# Mutating a helical minibinder against a head-tail adaptor protein

Target, the head-tail adaptor protein of Caldanaerobacter subterraneus: MNAGDLKHKIQILSKQTIVDKEGFPKEDYVVFANVWAKVTPTQGREFYQAAAVQAEKDMKFTIRYRKGITNDMQVKYNNQIYRIKSIIDWNEEHKYIDLICEAIIDG

Starting binder, 76 residues: DKKKILMIIYDILQKRLDNLQEQQEAIVEAMKQQGEGEEEQQQLQQQVEELVEQQDIVEYYLFVIEDMLYEILRSQ

In silico complex, binder last:
């Protein structure tokens, strides 16, 4: 992995529970980071792989290691919001992380 | 010694990035503890945005240095 592979800019959003003026809890999203990423569509995870795991329109974002990313965060890329399903640290080396994401399709 | 210089700069920038992230985390934590005024929340939000921009710049230079180091290693 090198810098030439991280060609796309993405935004990571943190979900925060805040209290409004009336004291009711409210979710809001705050920018956690703007990072460069390698973007890999996971539609190549094939239908036979779907027989063992649910096949969806997943996207893999590979970024430089960054602590503090959690599964309740979101990724914004090309005006599309993605939910983070899994966070994978490459070989425990703390150099690169794969964010396994699925597109959020609003009805 | 070009390689050695690049590795030193890389380490400095990486530590800078870690420090900026820690500053941002502290501000985000402060935003969660609110009964503060609307004015203070907007100021904290602005500080987060400035830190994110600084991190973006540092990360760009890290990309450039990684690419330079990769080319040196490939040519060996």
């Amino acid at each position: 992995m090198n810098a030439g592979d991280l060609k796309h800019k993405i935004q990571i959003l943190s979900k925060q529970t805040i209290v409004d003026k009336e004291g009711f809890p409210k979710e809001d999203y705050v920018v956690f980071a703007n990072v460069w990423a390698k973007v890999t569509p996971t539609q190549g995870r094939e239908f036979y792989q779907a027989a063992a795991v649910q096949a969806e329109k997943d996207m893999k974002f590979t970024i430089r290691y960054r602590k503090g990313i959690t599964n309740d965060m979101q990724v914004k890329y090309n005006n599309q919001i993605y939910r983070i399903k899994s966070i994978i640290d490459w070989n425990e080396e703390h150099k690169y992380i794969d964010l396994i994401c699925e597109a959020i399709i609003d009805g | 010694d070009k390689k050695k210089i690049l590795m030193i700069i890389y380490d400095i920038l990486q530590k800078r990035l870690d420090n900026l992230q820690e500053q941002q985390e502290a501000i985000v934590e402060a935003m969660k503890q609110q009964g503060e005024g609307e004015e203070e929340q907007q100021q904290l939000q602005q500080q987060v945005e400035e830190l994110v921009e600084q991190q973006d710049i540092v990360e760009y230079y890290l990309f450039v240095i990684e690419d330079m180091l990769y080319e040196i290693l490939r040519s060996q």

The site on the target combined strand residues, including Q16 to V19 and V30 to W36, with the N-terminal A3 and L6 and the basic K9, R64, R66 and K67. The binder presented two helices to it. All structures and binding outcomes described here came from computational prediction, not from measurement.

Each candidate was compared with the parent sequence, the best design up to that point.

## E25→A

Shortening E25 in the first helix was predicted to be neutral, and the parent sequence was kept. The glutamate had made no steady contact with the target. The candidate could not be placed with confidence, which left its contacts unknown.

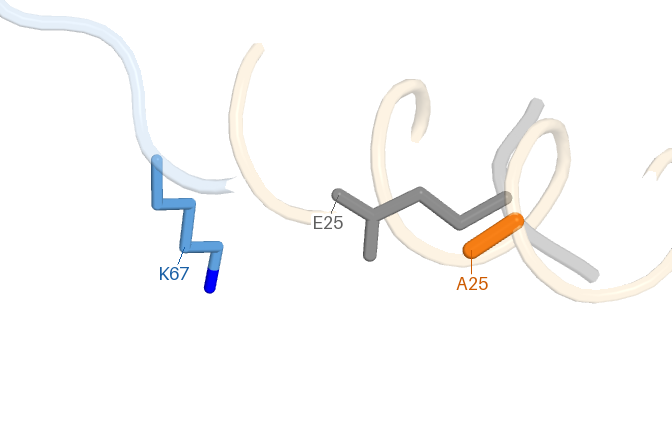
E25→A near target K67, with the old side chain gray, the new one orange and target residues blue. These views use one predicted model apiece and draw its polar contacts as dashes; a bond that most other predictions lack is treated as absent in the text.

## Q24→H and F63→I

With Q24→H and F63→I together, predicted affinity was far higher, and this candidate became the parent sequence. In the first helix, Q24 had hydrogen-bonded to the backbone of target F32; histidine bonded to the backbone of target V31 and rested against F32. In the second helix, I63 occupied the same patch as F63, formed by target A3, L6, W36 and R64.

Binder Y60 also gained contact with target W36, and binder E66 with target A3. A smaller hydrophobic residue may have let the helix settle closer, but neither mutation was tested alone.

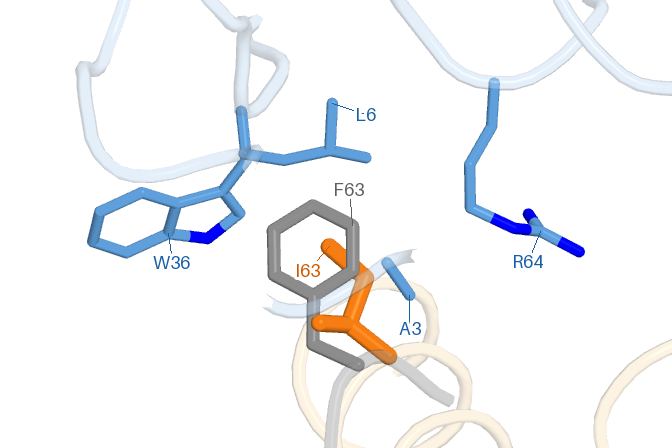
F63→I among target A3, L6, W36 and R64.

## E66→F

E66→F, in the second helix, was expected to hurt badly and was discarded. The glutamate had lain against target A3 and formed a salt bridge with target R64. No reliable pose emerged for the candidate, but phenylalanine cannot pair charges with arginine, a plausible reason for the loss.

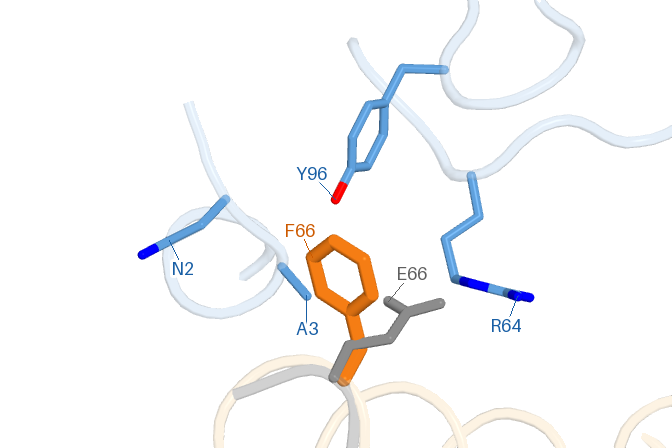
E66→F overlaid on the parent's pose, with target N2, A3, R64 and Y96.

## L17→K

The model found L17→K much less likely to bind, so leucine stayed. This first-helix residue had only grazed target R64 and R66, and the candidate's placement was uncertain. Lysine may have been repelled by those arginines, or may have weakened the packing between the binder's helices.

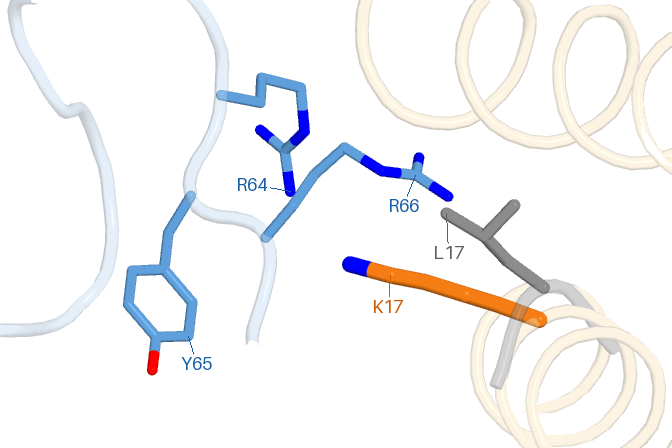
L17→K beside target R64, Y65 and R66.

## V28→I

Predicted affinity was lower with V28→I, which was not retained. Valine, in the first helix, had contacted target Q16, whereas isoleucine leaned on target F32. Binder Q21 also lost its hydrogen bond to the backbone of target K67, suggesting that the added methyl group nudged the helix.

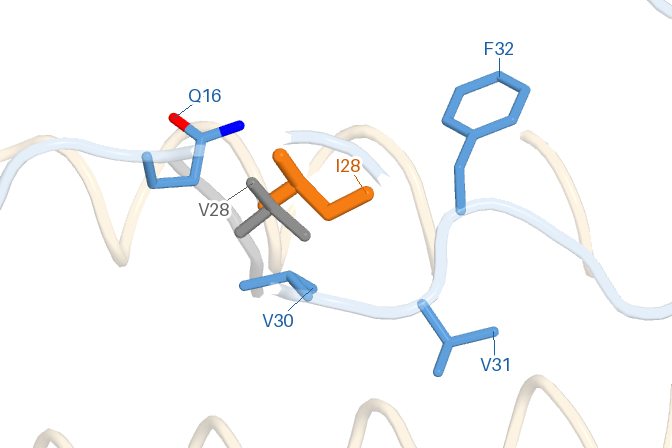
V28→I with target Q16, V30, V31 and F32.

## E38→N

E38→N, at the start of the second helix, was predicted to be deleterious and was dropped. Glutamate had reached target K21, while asparagine found no lasting partner, and binder V52 lost contact with target V31 and N34. A longer, acidic side chain probably suited the nearby lysine better.

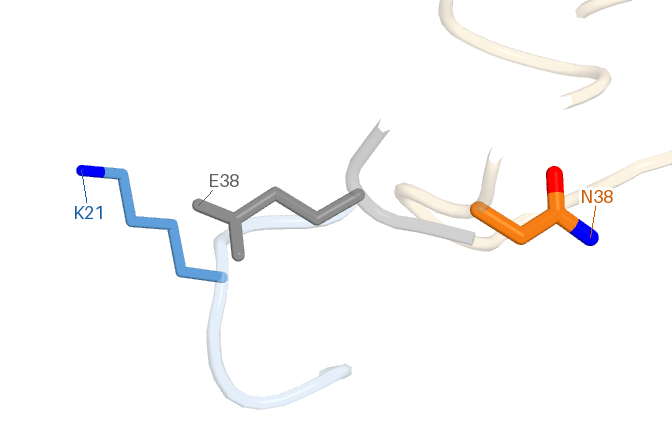
E38→N near target K21.

## Q45→A and E66→R

Combining Q45→A and E66→R in the second helix made binding far less likely, by the model, and neither was kept. The binder adopted a different pose: position 45, formerly brushing target I18, now brushed target G4, and the new arginine had no consistent contact. Reversing the charge that had paired with target R64 was a likely cause, consistent with E66→F, although Q45→A may have contributed.

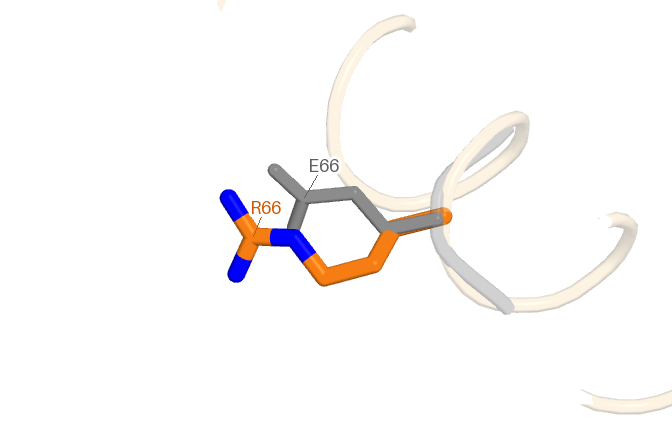
E66→R with the parent binder overlaid on the candidate's pose, and no target residue close enough to draw.

## V28→F

V28→F left predicted affinity essentially unchanged, and valine remained. The ring extended the contact with target Q16 to S14, V30 and F32. Meanwhile, target R66 lost its hydrogen bond with binder Q55 and its salt bridge with binder E59, so gains and losses may have cancelled. Since the larger phenylalanine was tolerated, size alone did not explain the isoleucine result.

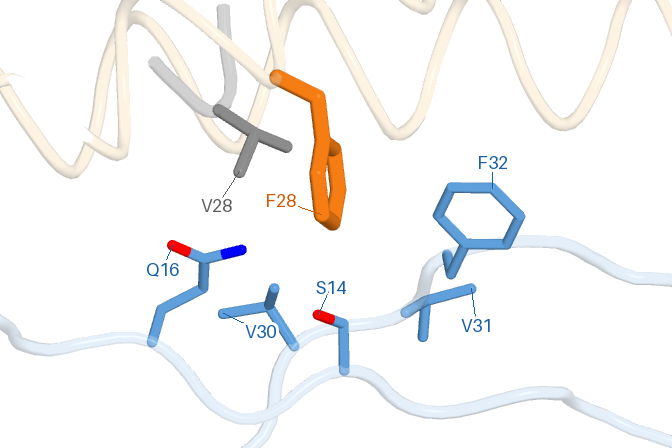
V28→F against target S14, Q16, V30, V31 and F32.

## H24→F and G35→P

The pair H24→F and G35→P was predicted to be strongly deleterious and was set aside. Phenylalanine still touched target F32 but could not reproduce histidine's hydrogen bond to the backbone of target V31. Position 35, in the binder's connecting loop, engaged the target as neither glycine nor proline. The missing bond, a loop strained by proline, or both could have been responsible.

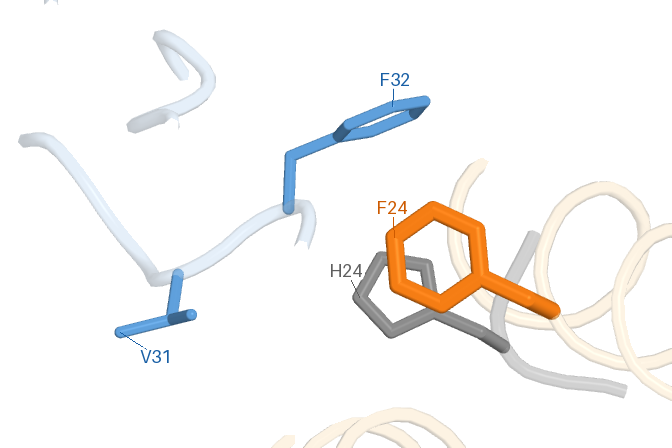
H24→F beside target V31 and F32.

## Q21→M and L62→V

Together, Q21→M and L62→V were expected to hurt, and the parent sequence stood. In the first helix, Q21 had contacted target R66 and K67 and hydrogen-bonded to the K67 backbone; methionine kept only the R66 contact. In the second, L62 had rested on target R64, which the shorter valine scarcely reached.

The contact of binder V52 with target V31 and the salt bridge of binder E59 with target R66 also disappeared. The cost could not be assigned to either mutation.

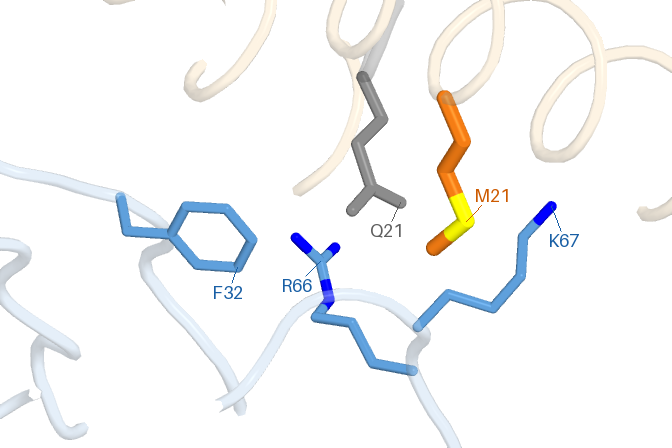
Q21→M with target F32, R66 and K67.

## H24→K

H24→K lowered predicted affinity and was rejected. Lysine hydrogen-bonded to the backbone of target F32 instead of V31, but gave up histidine's packing on F32 and brought a positive charge close to target R66. Binder Q21 lost its bond to target K67, and binder Y60 its contact with target W36. Hydrogen bonding alone therefore seemed insufficient at position 24.

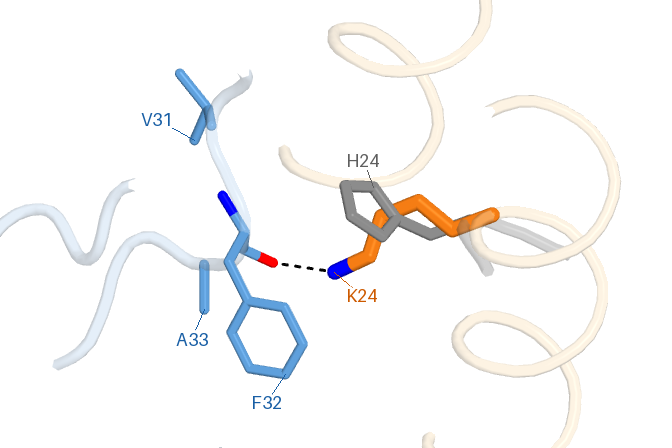
H24→K next to target V31, F32 and A33.

## M31→W

M31→W, late in the first helix, was predicted to be beneficial and was carried into the parent sequence. Methionine had touched target V30, whereas tryptophan lay against target Q16. Binder Q41 also gained contact with target I18 and a hydrogen bond to the backbone of target V19. The broad, rigid indole probably helped seat this end of the binder on the strand.

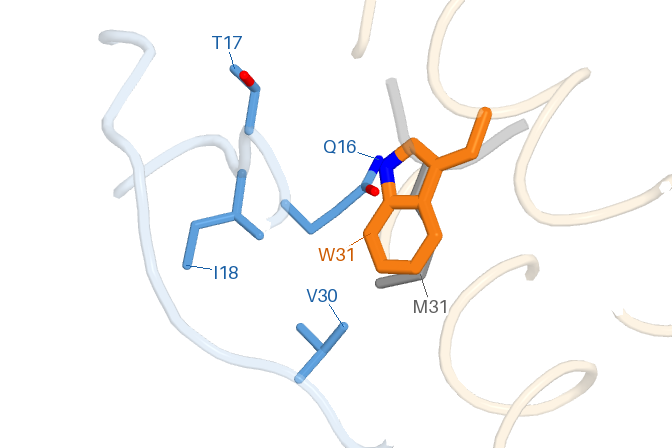
M31→W with target Q16, T17, I18 and V30.

## D56→G

Predicted affinity was much lower for D56→G, so aspartate was retained. From the second helix, it had formed a salt bridge with target K9 and contacted target N34. Glycine offered only a backbone hydrogen bond to target W36. Contacts rearranged elsewhere, with binder W31 shifting from target Q16 to V30. The lost charge was a likely cause, perhaps compounded by glycine's tendency to destabilize helices.

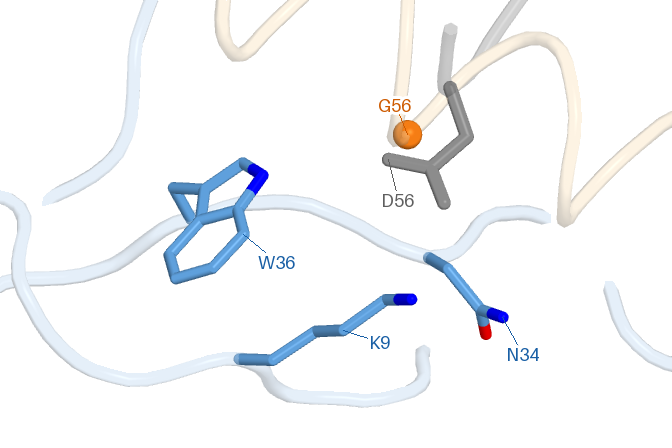
D56→G facing target K9, N34 and W36.

## E59→G

E59→G was likewise expected to hurt severely and went no further. One turn along the same helix, the glutamate had lain against target R64 and formed salt bridges with target R64 and R66. The model gave no dependable pose for the candidate. Lost charge pairing, lost packing and a more flexible helix were all possible explanations.

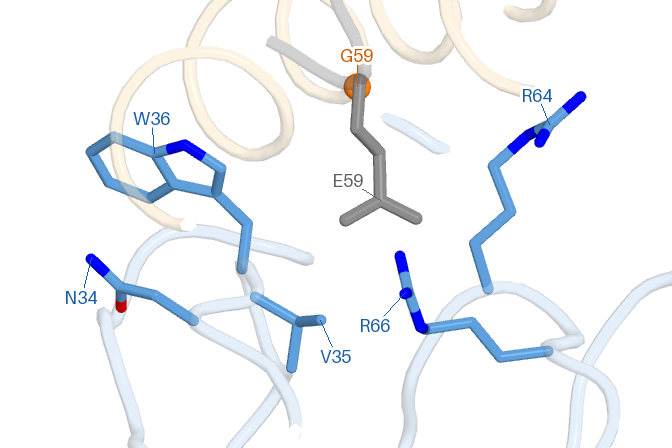
E59→G with target N34, V35, W36, R64 and R66.

## D56→E

By the model, D56→E was about as likely to bind as the parent sequence, which was left unchanged. Glutamate preserved the salt bridge with target K9 and added hydrogen bonds to target N34 and, through its backbone, W36. Binder E59 gained contact with target W36 but lost its salt bridge with target R66. Either length of acidic side chain apparently served.

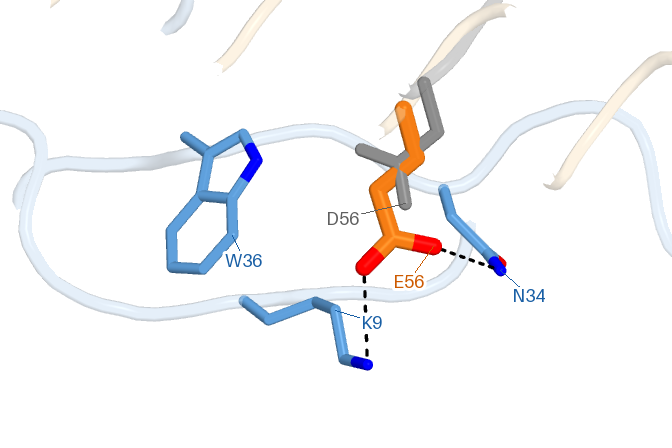
D56→E facing target K9, N34 and W36.

## Q41→E

Q41→E, early in the second helix, was predicted to be deleterious and was not adopted. Glutamine had packed against target I18 and V19 and hydrogen-bonded to the V19 backbone; glutamate made only glancing contact with I18. Gains elsewhere, including binder W31 against target V30, did not compensate. A charged group, costly to strip of water, probably suited this largely nonpolar patch poorly.

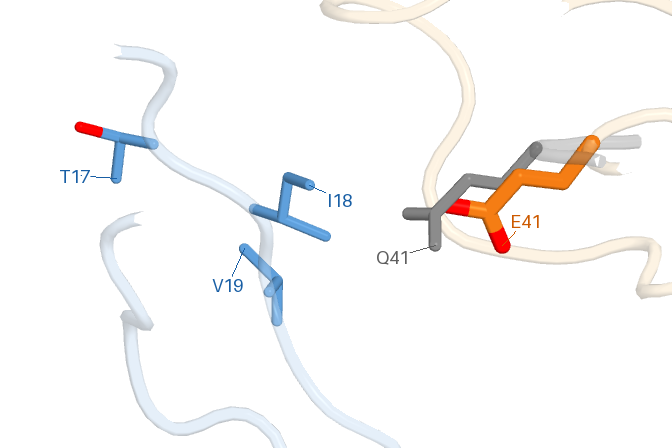
Q41→E alongside target T17, I18 and V19.

## D56→Q

With D56→Q, binding was far less likely according to the model, and aspartate again stayed. No trustworthy pose was obtained. Glutamine resembles the tolerated glutamate in size and favors helices, but cannot form a salt bridge with target K9. Together with the glycine result, this pointed to negative charge as the requirement at position 56.

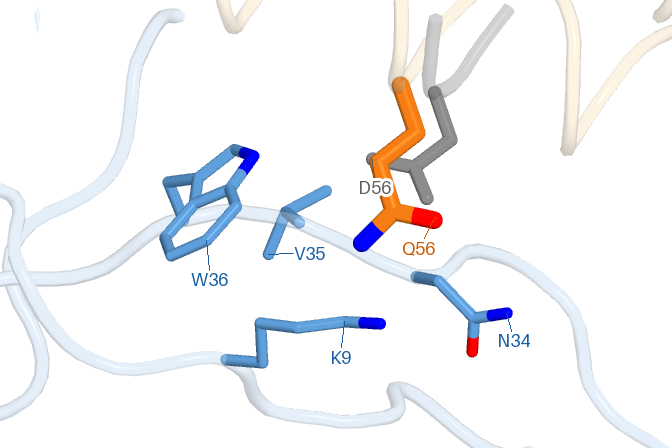
D56→Q with target K9, N34, V35 and W36.

## Q41→L

Predicted affinity was higher with Q41→L, which joined the parent sequence. Leucine gave up glutamine's backbone hydrogen bond and its contact with target I18, nestling against target T17 and V19. Binder W31 gained contact with target V30 and a hydrogen bond to the backbone of target T17, and binder E25 reached target K67.

These changes came at the expense of binder V52's contact with target V31 and binder E59's salt bridge with target R66. The order of leucine, then glutamine, then glutamate suggested that the patch rewarded hydrophobic packing.

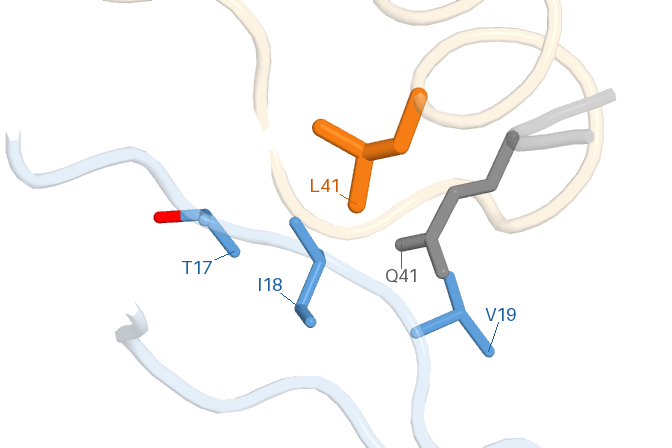
Q41→L alongside target T17, I18 and V19.

## R74→K

R74→K, near the binder's C terminus, was predicted to be neutral and was not taken up. Neither residue made sustained contact with the target, and the charge was conserved.

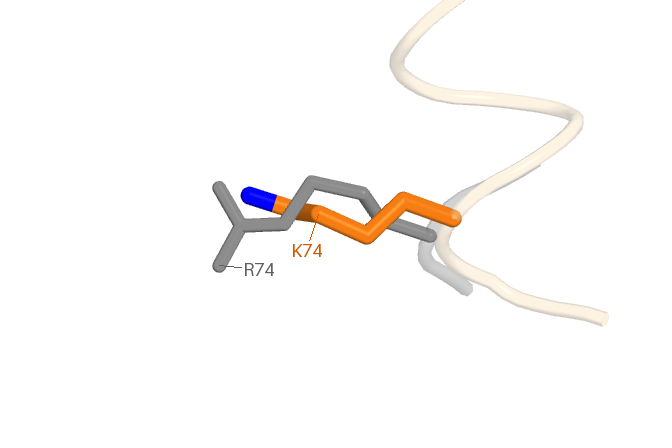
R74→K, with no target residue near enough to be shown.

## The resulting binder

The best design carried Q24→H, M31→W, Q41→L and F63→I. Its predicted affinity was far higher than that of the starting binder, and its interface was modelled with confidence.

Final sequence: DKKKILMIIYDILQKRLDNLQEQHEAIVEAWKQQGEGEEELQQLQQQVEELVEQQDIVEYYLIVIEDMLYEILRSQ

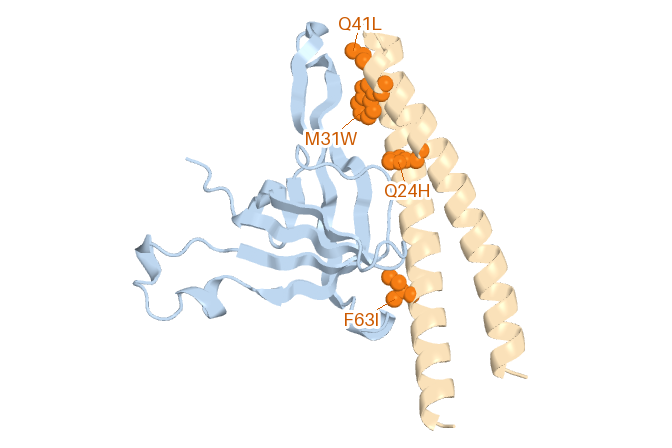
The whole final complex, with the target pale blue, the binder pale orange and side chains differing from the start as orange spheres.

## What the predictions favored

The predictions favored acidic side chains along the second helix: aspartate or glutamate at binder position 56 for target K9, and glutamates at 59 and 66 for target R64. Every candidate that removed one of these charges fared far worse. The additional salt bridge to target R66 appeared dispensable.

Nonpolar surfaces favored matching side chains: tryptophan at binder position 31 against target Q16 and V30, and leucine at 41 against target T17 and V19. Isoleucine at 63, on the patch around target L6 and W36, and histidine at 24, both packing and hydrogen-bonding at target F32, were beneficial as a pair. With less certainty, the results also supported keeping binder Q21 and L62.

The predictions disfavored lysine at binder positions 17 and 24 near the target's arginines, glutamate at 41, asparagine in place of E38, isoleucine at 28, and glycine at 56 or 59. Extra contacts alone, as with F28 and E56, did not raise predicted affinity.